# A nanobody against CutA: reading the interface edit by edit

The target, cation tolerance protein CutA from Acidobacteriota: MDEPVIVLTTLGADADAAALARTLVDERLAACVNVLPPMTSTYRWKGAVEQAREQQVVIKTTAGRVAALEARLRQLHPYELPEFLVVRAAGGSGAYVGWIRESTSHRGTEPQS

The starting nanobody: QVQLVESGGGLVQPGGSLRLSCAASGSGSRFVNAGWYRQAPGKQRELVAHISSDGSTYYADSVKGRFTISRDNAKNTVYLQMNSLKPEDTAVYYCNEKRADRDSDPPPRSETSDSWGQGTQVTVSS

The two are predicted to dock like this:
């Protein structure tokens, strides 16, 4: 059974996150992509603590799509080393999880009737 | 300005093999990752195989065990070895490379650019 997961990635505040989100959903790599309001990221780089304005992107998908999503995201993402963190869902409603699975099927559901 | 030139496509019988090449021109950038995509008529372009600068790879389920992606750093060329070809593999194959400025800051904030080849036709006739 293909389990629901959340994948976290981050874009610069000025990046076209909506275009990225549309591509991932259109290619069935994600059921839903949330783009959160701009934030301040603080991190260490080359021995110094730096700050940048970024936006958090939350991707809802299945464990079985994670490898494809990562490969595609490495191509789409403007950063050389984009954030890619996978968070497993401890559970979810059957209807919602079912919708995630259907939305990320690479061919869609085979007809039953 | 990096340009990608694909080669190695053609007509082959089922069960045959082809090796696709994607040669990158220009030396002012650092390789980040590359992928081979394919598009059959009336279908969306799909990722077939991917390789990153650290050597990690990804393959679509439909090609696992039959296709191998590799890179020759000295020749700035990415290859796709395609064995046990099937009629379903018939498509235009495109290479993509993501590269960073050779003098740019290292990850994670380094900006990159994408290049795409013009495509090479692979036809597996029944």

## The site

CutA presents a helical face running from Ala67 to Leu76, an adjoining loop that includes Pro78, Tyr79 and Glu80, and strands bearing Tyr43, Trp45 and Glu54. The nanobody meets the helix with its framework and all three binding loops, and its long CDR3 continues across the target's loop and strands. Residues are numbered sequentially along each chain, without an antibody numbering scheme.

All structures and binding effects described here come from computation, not experiment. Each variant is compared with the parent sequence, the best design up to that point. Edits are always in the nanobody.

## The Glu80 loop and the Arg74 helix

The first variant changes serine 110 to phenylalanine. This CDR3 serine rests against the target's Glu80, and their backbones share a hydrogen bond. Predicted affinity falls, and no reliable bound structure emerges. A large ring may be hard to accommodate where the two backbones run so close.

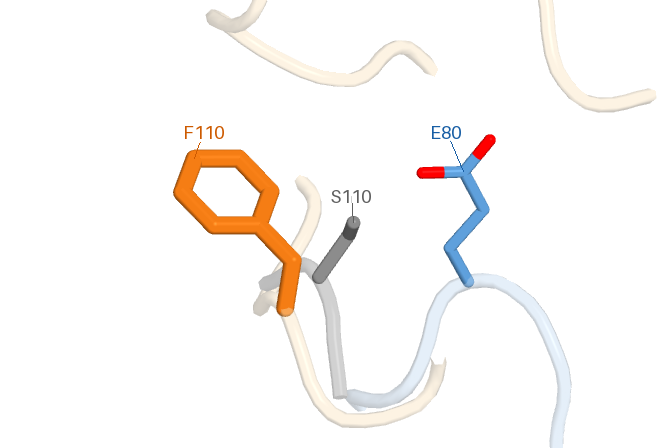
Serine 110 to phenylalanine beside Glu80, with the old side chain in gray, the new one in orange and the target in blue. Each close-up shows one of several predicted models, with close polar atoms joined by dashes; a bond that most other predictions lack is treated as absent in the text.

Next come tyrosine 58 to valine, aspartate 105 to threonine and threonine 112 to isoleucine. Tyr58, in CDR2, covers the target's Ala67, Ala68 and Ala71. In CDR3, Asp105 pairs with target Lys46, while Thr112 hydrogen-bonds to the backbone of Pro78 and leans on Glu80. The combination is predicted to be very damaging, and its placement is uncertain. An aromatic ring, a charge and a hydroxyl disappear together, so their shares of the loss cannot be separated.

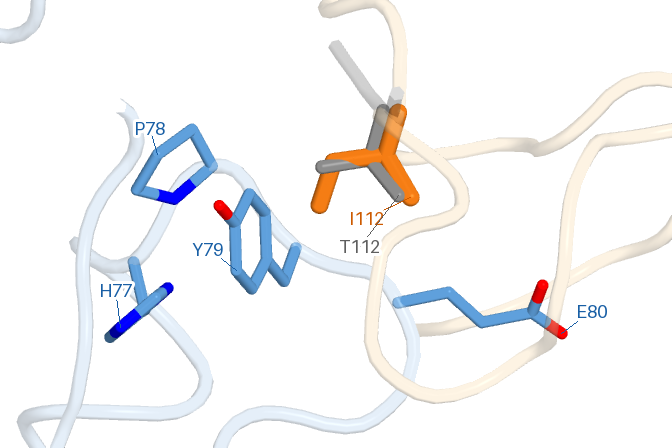
Threonine 112 to isoleucine, with target residues His77 to Glu80.

Changing serine 52 to methionine replaces a CDR2 residue that hydrogen-bonds to the target's Arg74. By the model, this variant is less likely to bind. Methionine touches the arginine without that bond, and the nanobody's Asn33 and His50 stop packing against it. The longer side chain seems to disturb a snug setting for Arg74.

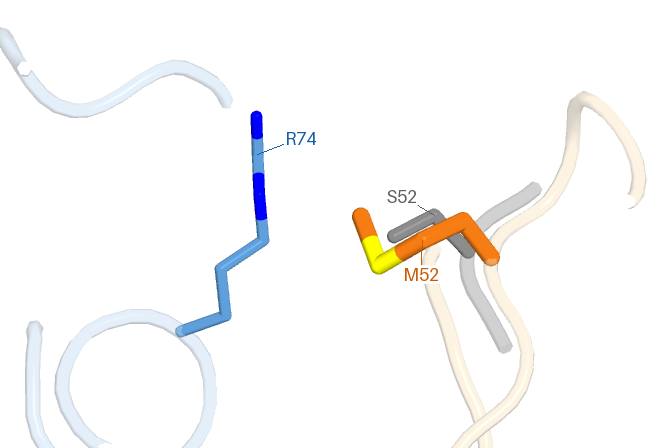
Serine 52 to methionine, next to the target's Arg74.

Threonine 112 to valine swaps a hydroxyl for a methyl group where the nanobody meets Pro78 and Glu80. Predicted affinity falls. Valine keeps the backbone-to-backbone bond with Pro78 and the contact with Glu80, but the additional hydrogen bond to Pro78 is gone. The helical contacts also shift, with the nanobody's Tyr37 and Leu47 leaving Arg72 and Ala71 for Gln75. Since the two side chains are similar in shape, the hydroxyl is probably what matters.

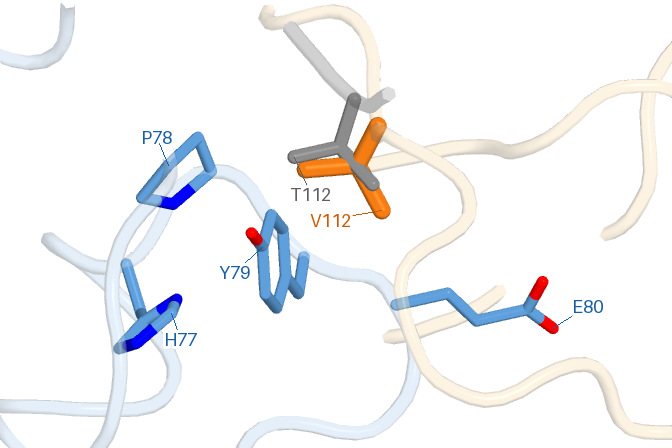
Threonine 112 to valine, beside the target loop from His77 to Glu80.

Another variant combines asparagine 33 to tyrosine, arginine 109 to lysine and glutamate 111 to lysine. Asn33, in CDR1, lies against the target's Arg74 and hydrogen-bonds to its backbone. In CDR3, Arg109 contacts Tyr79, hydrogen-bonds to Tyr43 and forms a salt bridge with Glu54, while Glu111 only grazes Pro78. The set is predicted to be damaging. Tyr33 touches Arg74 and Gln75 but lacks the backbone bond, and framework packing on Ala71 and Arg72 is lost. Lys109 keeps the salt bridge without the bond to Tyr43, and Lys111 stays peripheral. This variant alone cannot show which edit is responsible.

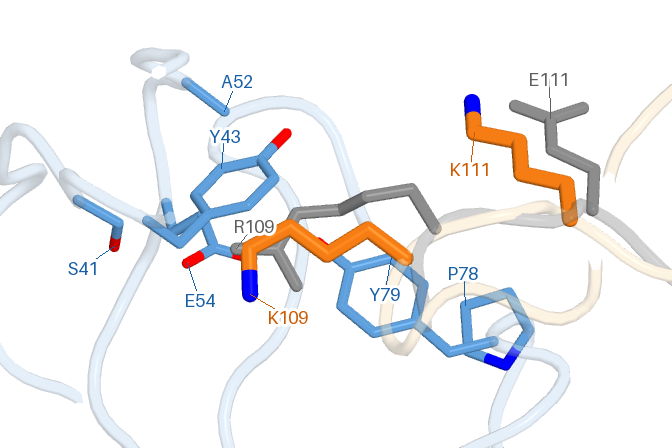
Arginine 109 to lysine and glutamate 111 to lysine, with target Tyr43, Glu54, Pro78 and Tyr79.

Asparagine 33 to histidine alters only the residue that holds the backbone of target Arg74. The variant is less likely to bind, by the model, which cannot settle on a bound arrangement. Histidine can form hydrogen bonds, but its ring may not reproduce the geometry of the small amide.

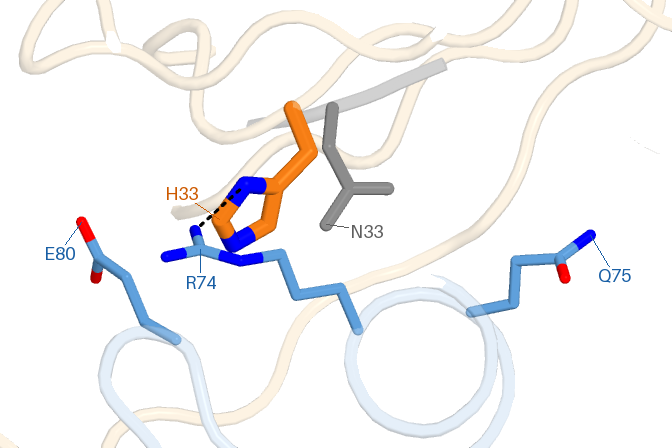
Asparagine 33 to histidine, near target Arg74, Gln75 and Glu80.

## CDR3 along Pro78 and Glu80

Serine 110 to glycine removes the side chain that rests on the target's Glu80. Predicted affinity falls, with no dependable structure to inspect. Glycine could still make the backbone bond, but may leave the loop too flexible to hold it. As phenylalanine also fares poorly, the position appears to suit a small side chain.

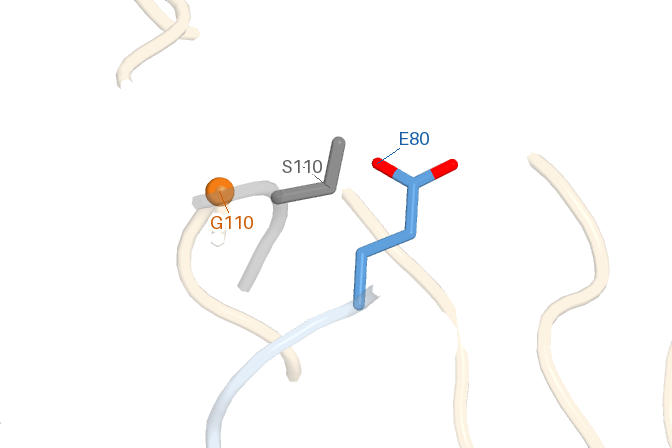
Serine 110 to glycine, beside the target's Glu80.

Serine 110 to glycine is then joined by arginine 30 to lysine and threonine 112 to isoleucine. All three original residues touch target Glu80, with Arg30 of CDR1 supplying a salt bridge. The model finds this variant much less likely to bind and cannot place it with confidence. Disturbing several partners of the same glutamate may compound the cost of the glycine.

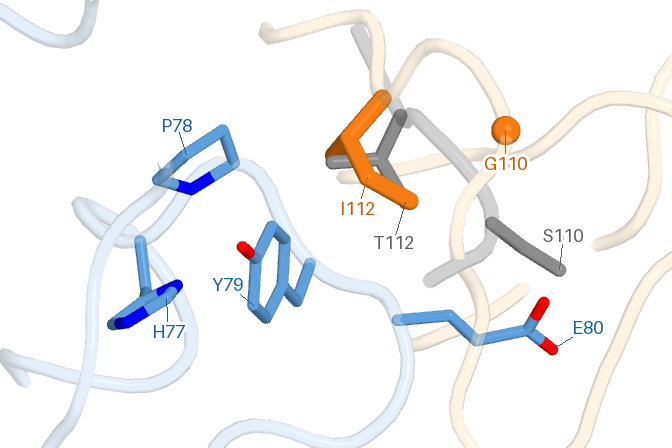
Threonine 112 to isoleucine and serine 110 to glycine, overlaid on the parent's pose beside target His77 to Glu80.

The following variant carries asparagine 33 to histidine, asparagine 96 to alanine and threonine 112 to glutamine. The original residues contact the target's Arg74, Gln75 and Pro78, respectively. Predicted affinity falls sharply, and the binding mode is unresolved. His33 is already unfavorable alone, and the CDR3 edits may further loosen the hold on the helix and loop.

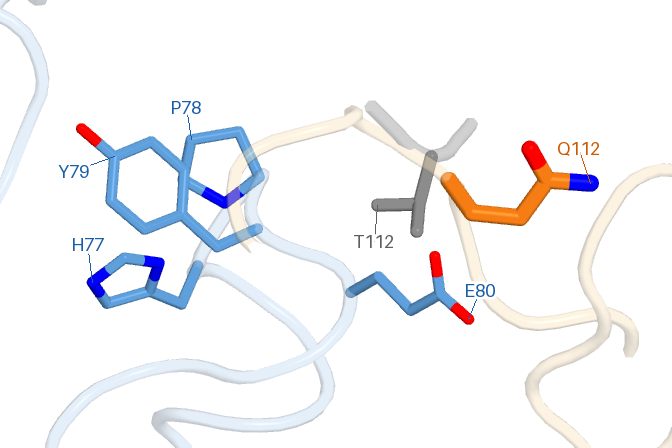
Threonine 112 to glutamine, with target His77, Pro78, Tyr79 and Glu80.

## The strands and the neighboring loops

Within CDR3, one variant changes aspartate 105 to glutamate, proline 107 to histidine and arginine 109 to lysine. Asp105 pairs with target Lys46, Pro107 lies on Trp45, and Arg109 engages Tyr43, Glu54 and Tyr79. The combination is predicted to be highly advantageous and becomes the parent sequence.

Glu105 retains the salt bridge. His107 packs against both Tyr43 and Trp45 and hydrogen-bonds to Glu50, while Lys109 keeps its charge pairing with Glu54 and lies along Tyr43, Ala52 and Tyr79. The nanobody's Pro108 gains a backbone bond to Glu80, although Ser110 no longer packs on that residue. The loop appears to settle more fully against the strands, but the gain belongs to the edits as a group.

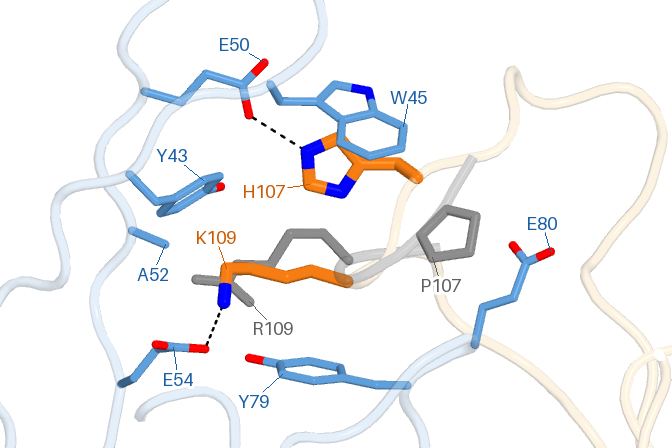
Arginine 109 to lysine and proline 107 to histidine, among target Tyr43, Trp45, Glu50, Glu54 and Tyr79.

The new parent receives asparagine 33 to tyrosine, serine 52 to threonine and glutamate 111 to lysine. Asn33 and Ser52 both hydrogen-bond to target Arg74, and Glu111 brushes Pro78. Predicted affinity falls steeply, leaving no trustworthy complex. Crowding around Arg74 is a plausible cause, though no edit is isolated here.

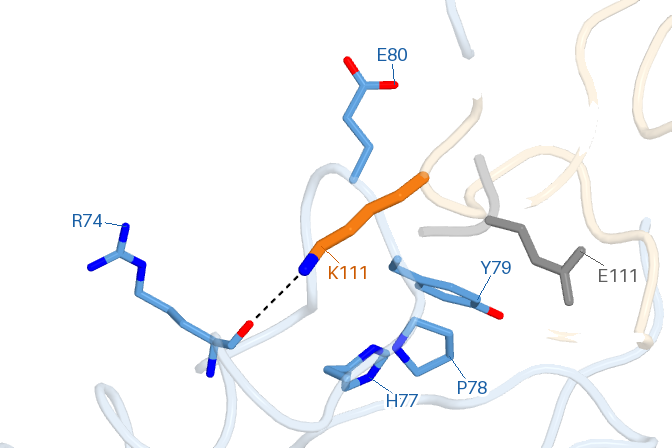
Glutamate 111 to lysine, with target Arg74 and the loop from His77 to Glu80.

Glutamate 111 to lysine is also tried alone, reversing the charge of a residue that scarcely reaches target Pro78. Predicted affinity rises, and this edit is carried forward. Lys111 makes only glancing contact with Pro78 and Asp14, so direct contacts do not explain the gain. A positive charge may simply suit a neighborhood containing Asp14 and Glu80. The result also points to the edits at 33 and 52 as the trouble in the preceding variant.

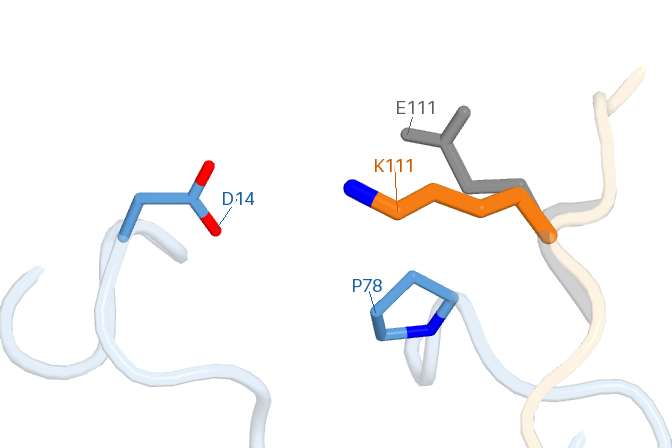
Glutamate 111 to lysine, near the target's Asp14 and Pro78.

Threonine 112 to asparagine puts a different polar group where the nanobody bonds to Pro78 and touches Glu80. This is predicted to be severely damaging, and the model offers no firm pose. Valine offers threonine's shape and asparagine its polarity, yet neither substitutes for it. The position seems to need both a branched side chain and a well-placed hydroxyl.

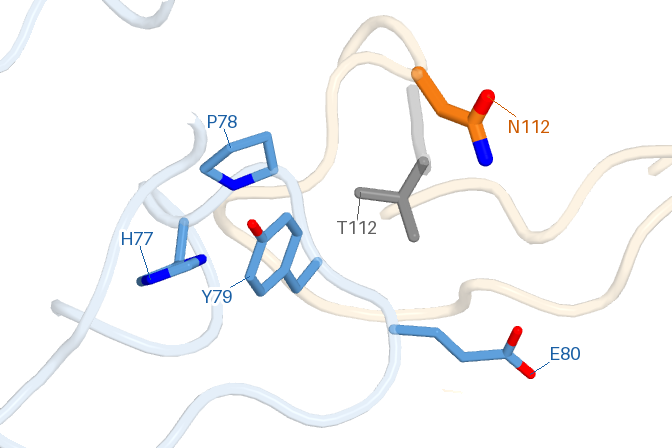
Threonine 112 to asparagine, overlaid on the parent's pose next to target His77 to Glu80.

## CDR3 from Trp45 to Glu80

Histidine 107 to serine shortens the residue that contacts the target's Tyr43, Trp45 and Glu50. By the model, binding becomes less likely. Serine still touches Trp45 but loses Tyr43 and the bond to Glu50. Histidine probably suits this spot because one ring supplies both a flat packing surface and a hydrogen-bond donor.

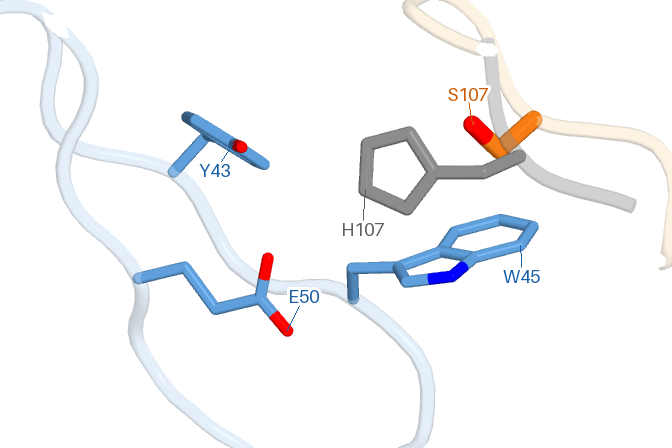
Histidine 107 to serine, with target Tyr43, Trp45 and Glu50.

Lysine 109 to arginine restores the starting residue at the position that lies against target Tyr43 and Tyr79 and pairs with Glu54. Predicted affinity falls greatly, and no convincing complex is found. The charge is unchanged, so shape is the likelier cause. Arginine fits the starting design, but its broad tip may be too bulky in the remodeled loop containing His107.

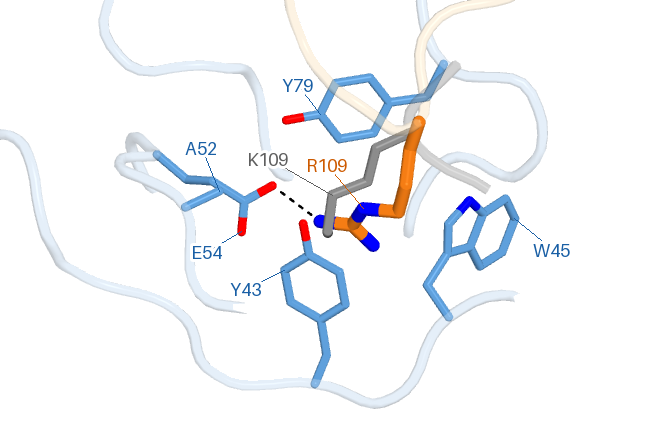
Lysine 109 to arginine, among target Tyr43, Trp45, Ala52, Glu54 and Tyr79.

A further variant changes alanine 100 to proline, proline 106 to threonine and serine 110 to proline. Ala100 and Pro106 lightly touch target Glu80, Pro106 also skims Trp45, and Ser110 bonds to the Glu80 backbone. The variant is far less likely to bind, by the model, and its position on the target is unclear. Proline restricts the backbone and cannot donate a hydrogen bond, so these edits together may reshape CDR3.

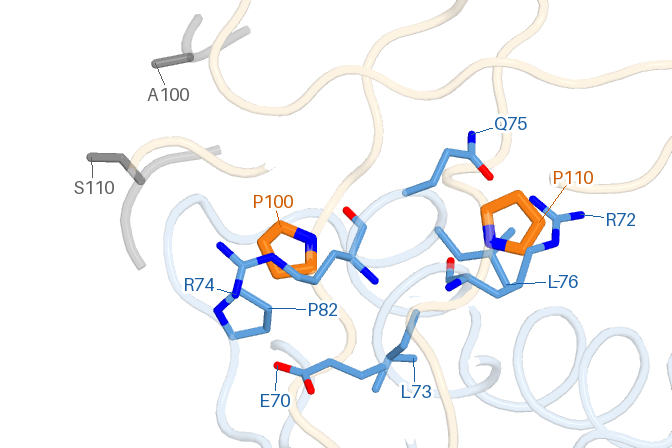
Alanine 100 to proline and serine 110 to proline, overlaid on the parent's pose near target Arg72 to Leu76 and Pro82.

## What CutA wants from a binder

The best design carries aspartate 105 to glutamate, proline 107 to histidine, arginine 109 to lysine and glutamate 111 to lysine. Its interface is modelled with confidence, and its predicted affinity is far above that of the starting nanobody.

The final sequence: QVQLVESGGGLVQPGGSLRLSCAASGSGSRFVNAGWYRQAPGKQRELVAHISSDGSTYYADSVKGRFTISRDNAKNTVYLQMNSLKPEDTAVYYCNEKRADRDSEPHPKSKTSDSWGQGTQVTVSS

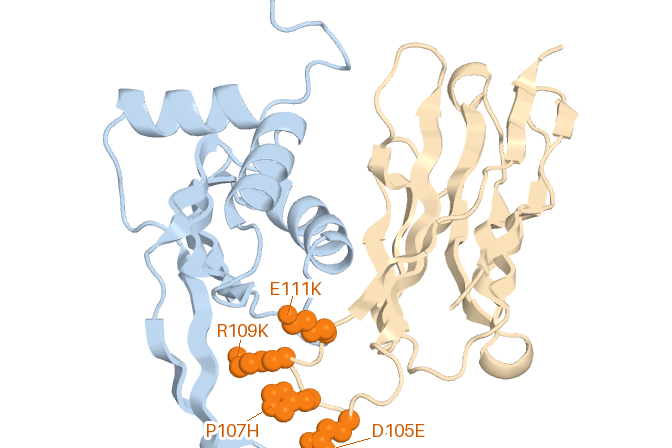
The final complex, with CutA in pale blue, the nanobody in pale orange and the changed side chains as orange spheres.

On the strands, the predictions favor a polar ring, His107, against the target's Tyr43, Trp45 and Glu50, alongside a slender cation, Lys109, for Glu54. Along the target's loop, they favor backbone pairing through the nanobody's Pro108, Ser110 and Thr112, with a small side chain at 110 and threonine's hydroxyl at 112. At the margin, position 111 does better with lysine than glutamate.

On the helix, the predictions favor compact hydrogen-bonding residues, Asn33 and Ser52, around target Arg74. The final model also retains Tyr58 over the helix's alanines, Lys98 and Asp114 at Gln75, and Arg30 at Glu80, although none is tested alone. The changes to avoid are added bulk near Arg74, glycine or a large ring at 110, replacement of Thr112, and a return to arginine at 109 in the remodeled CDR3.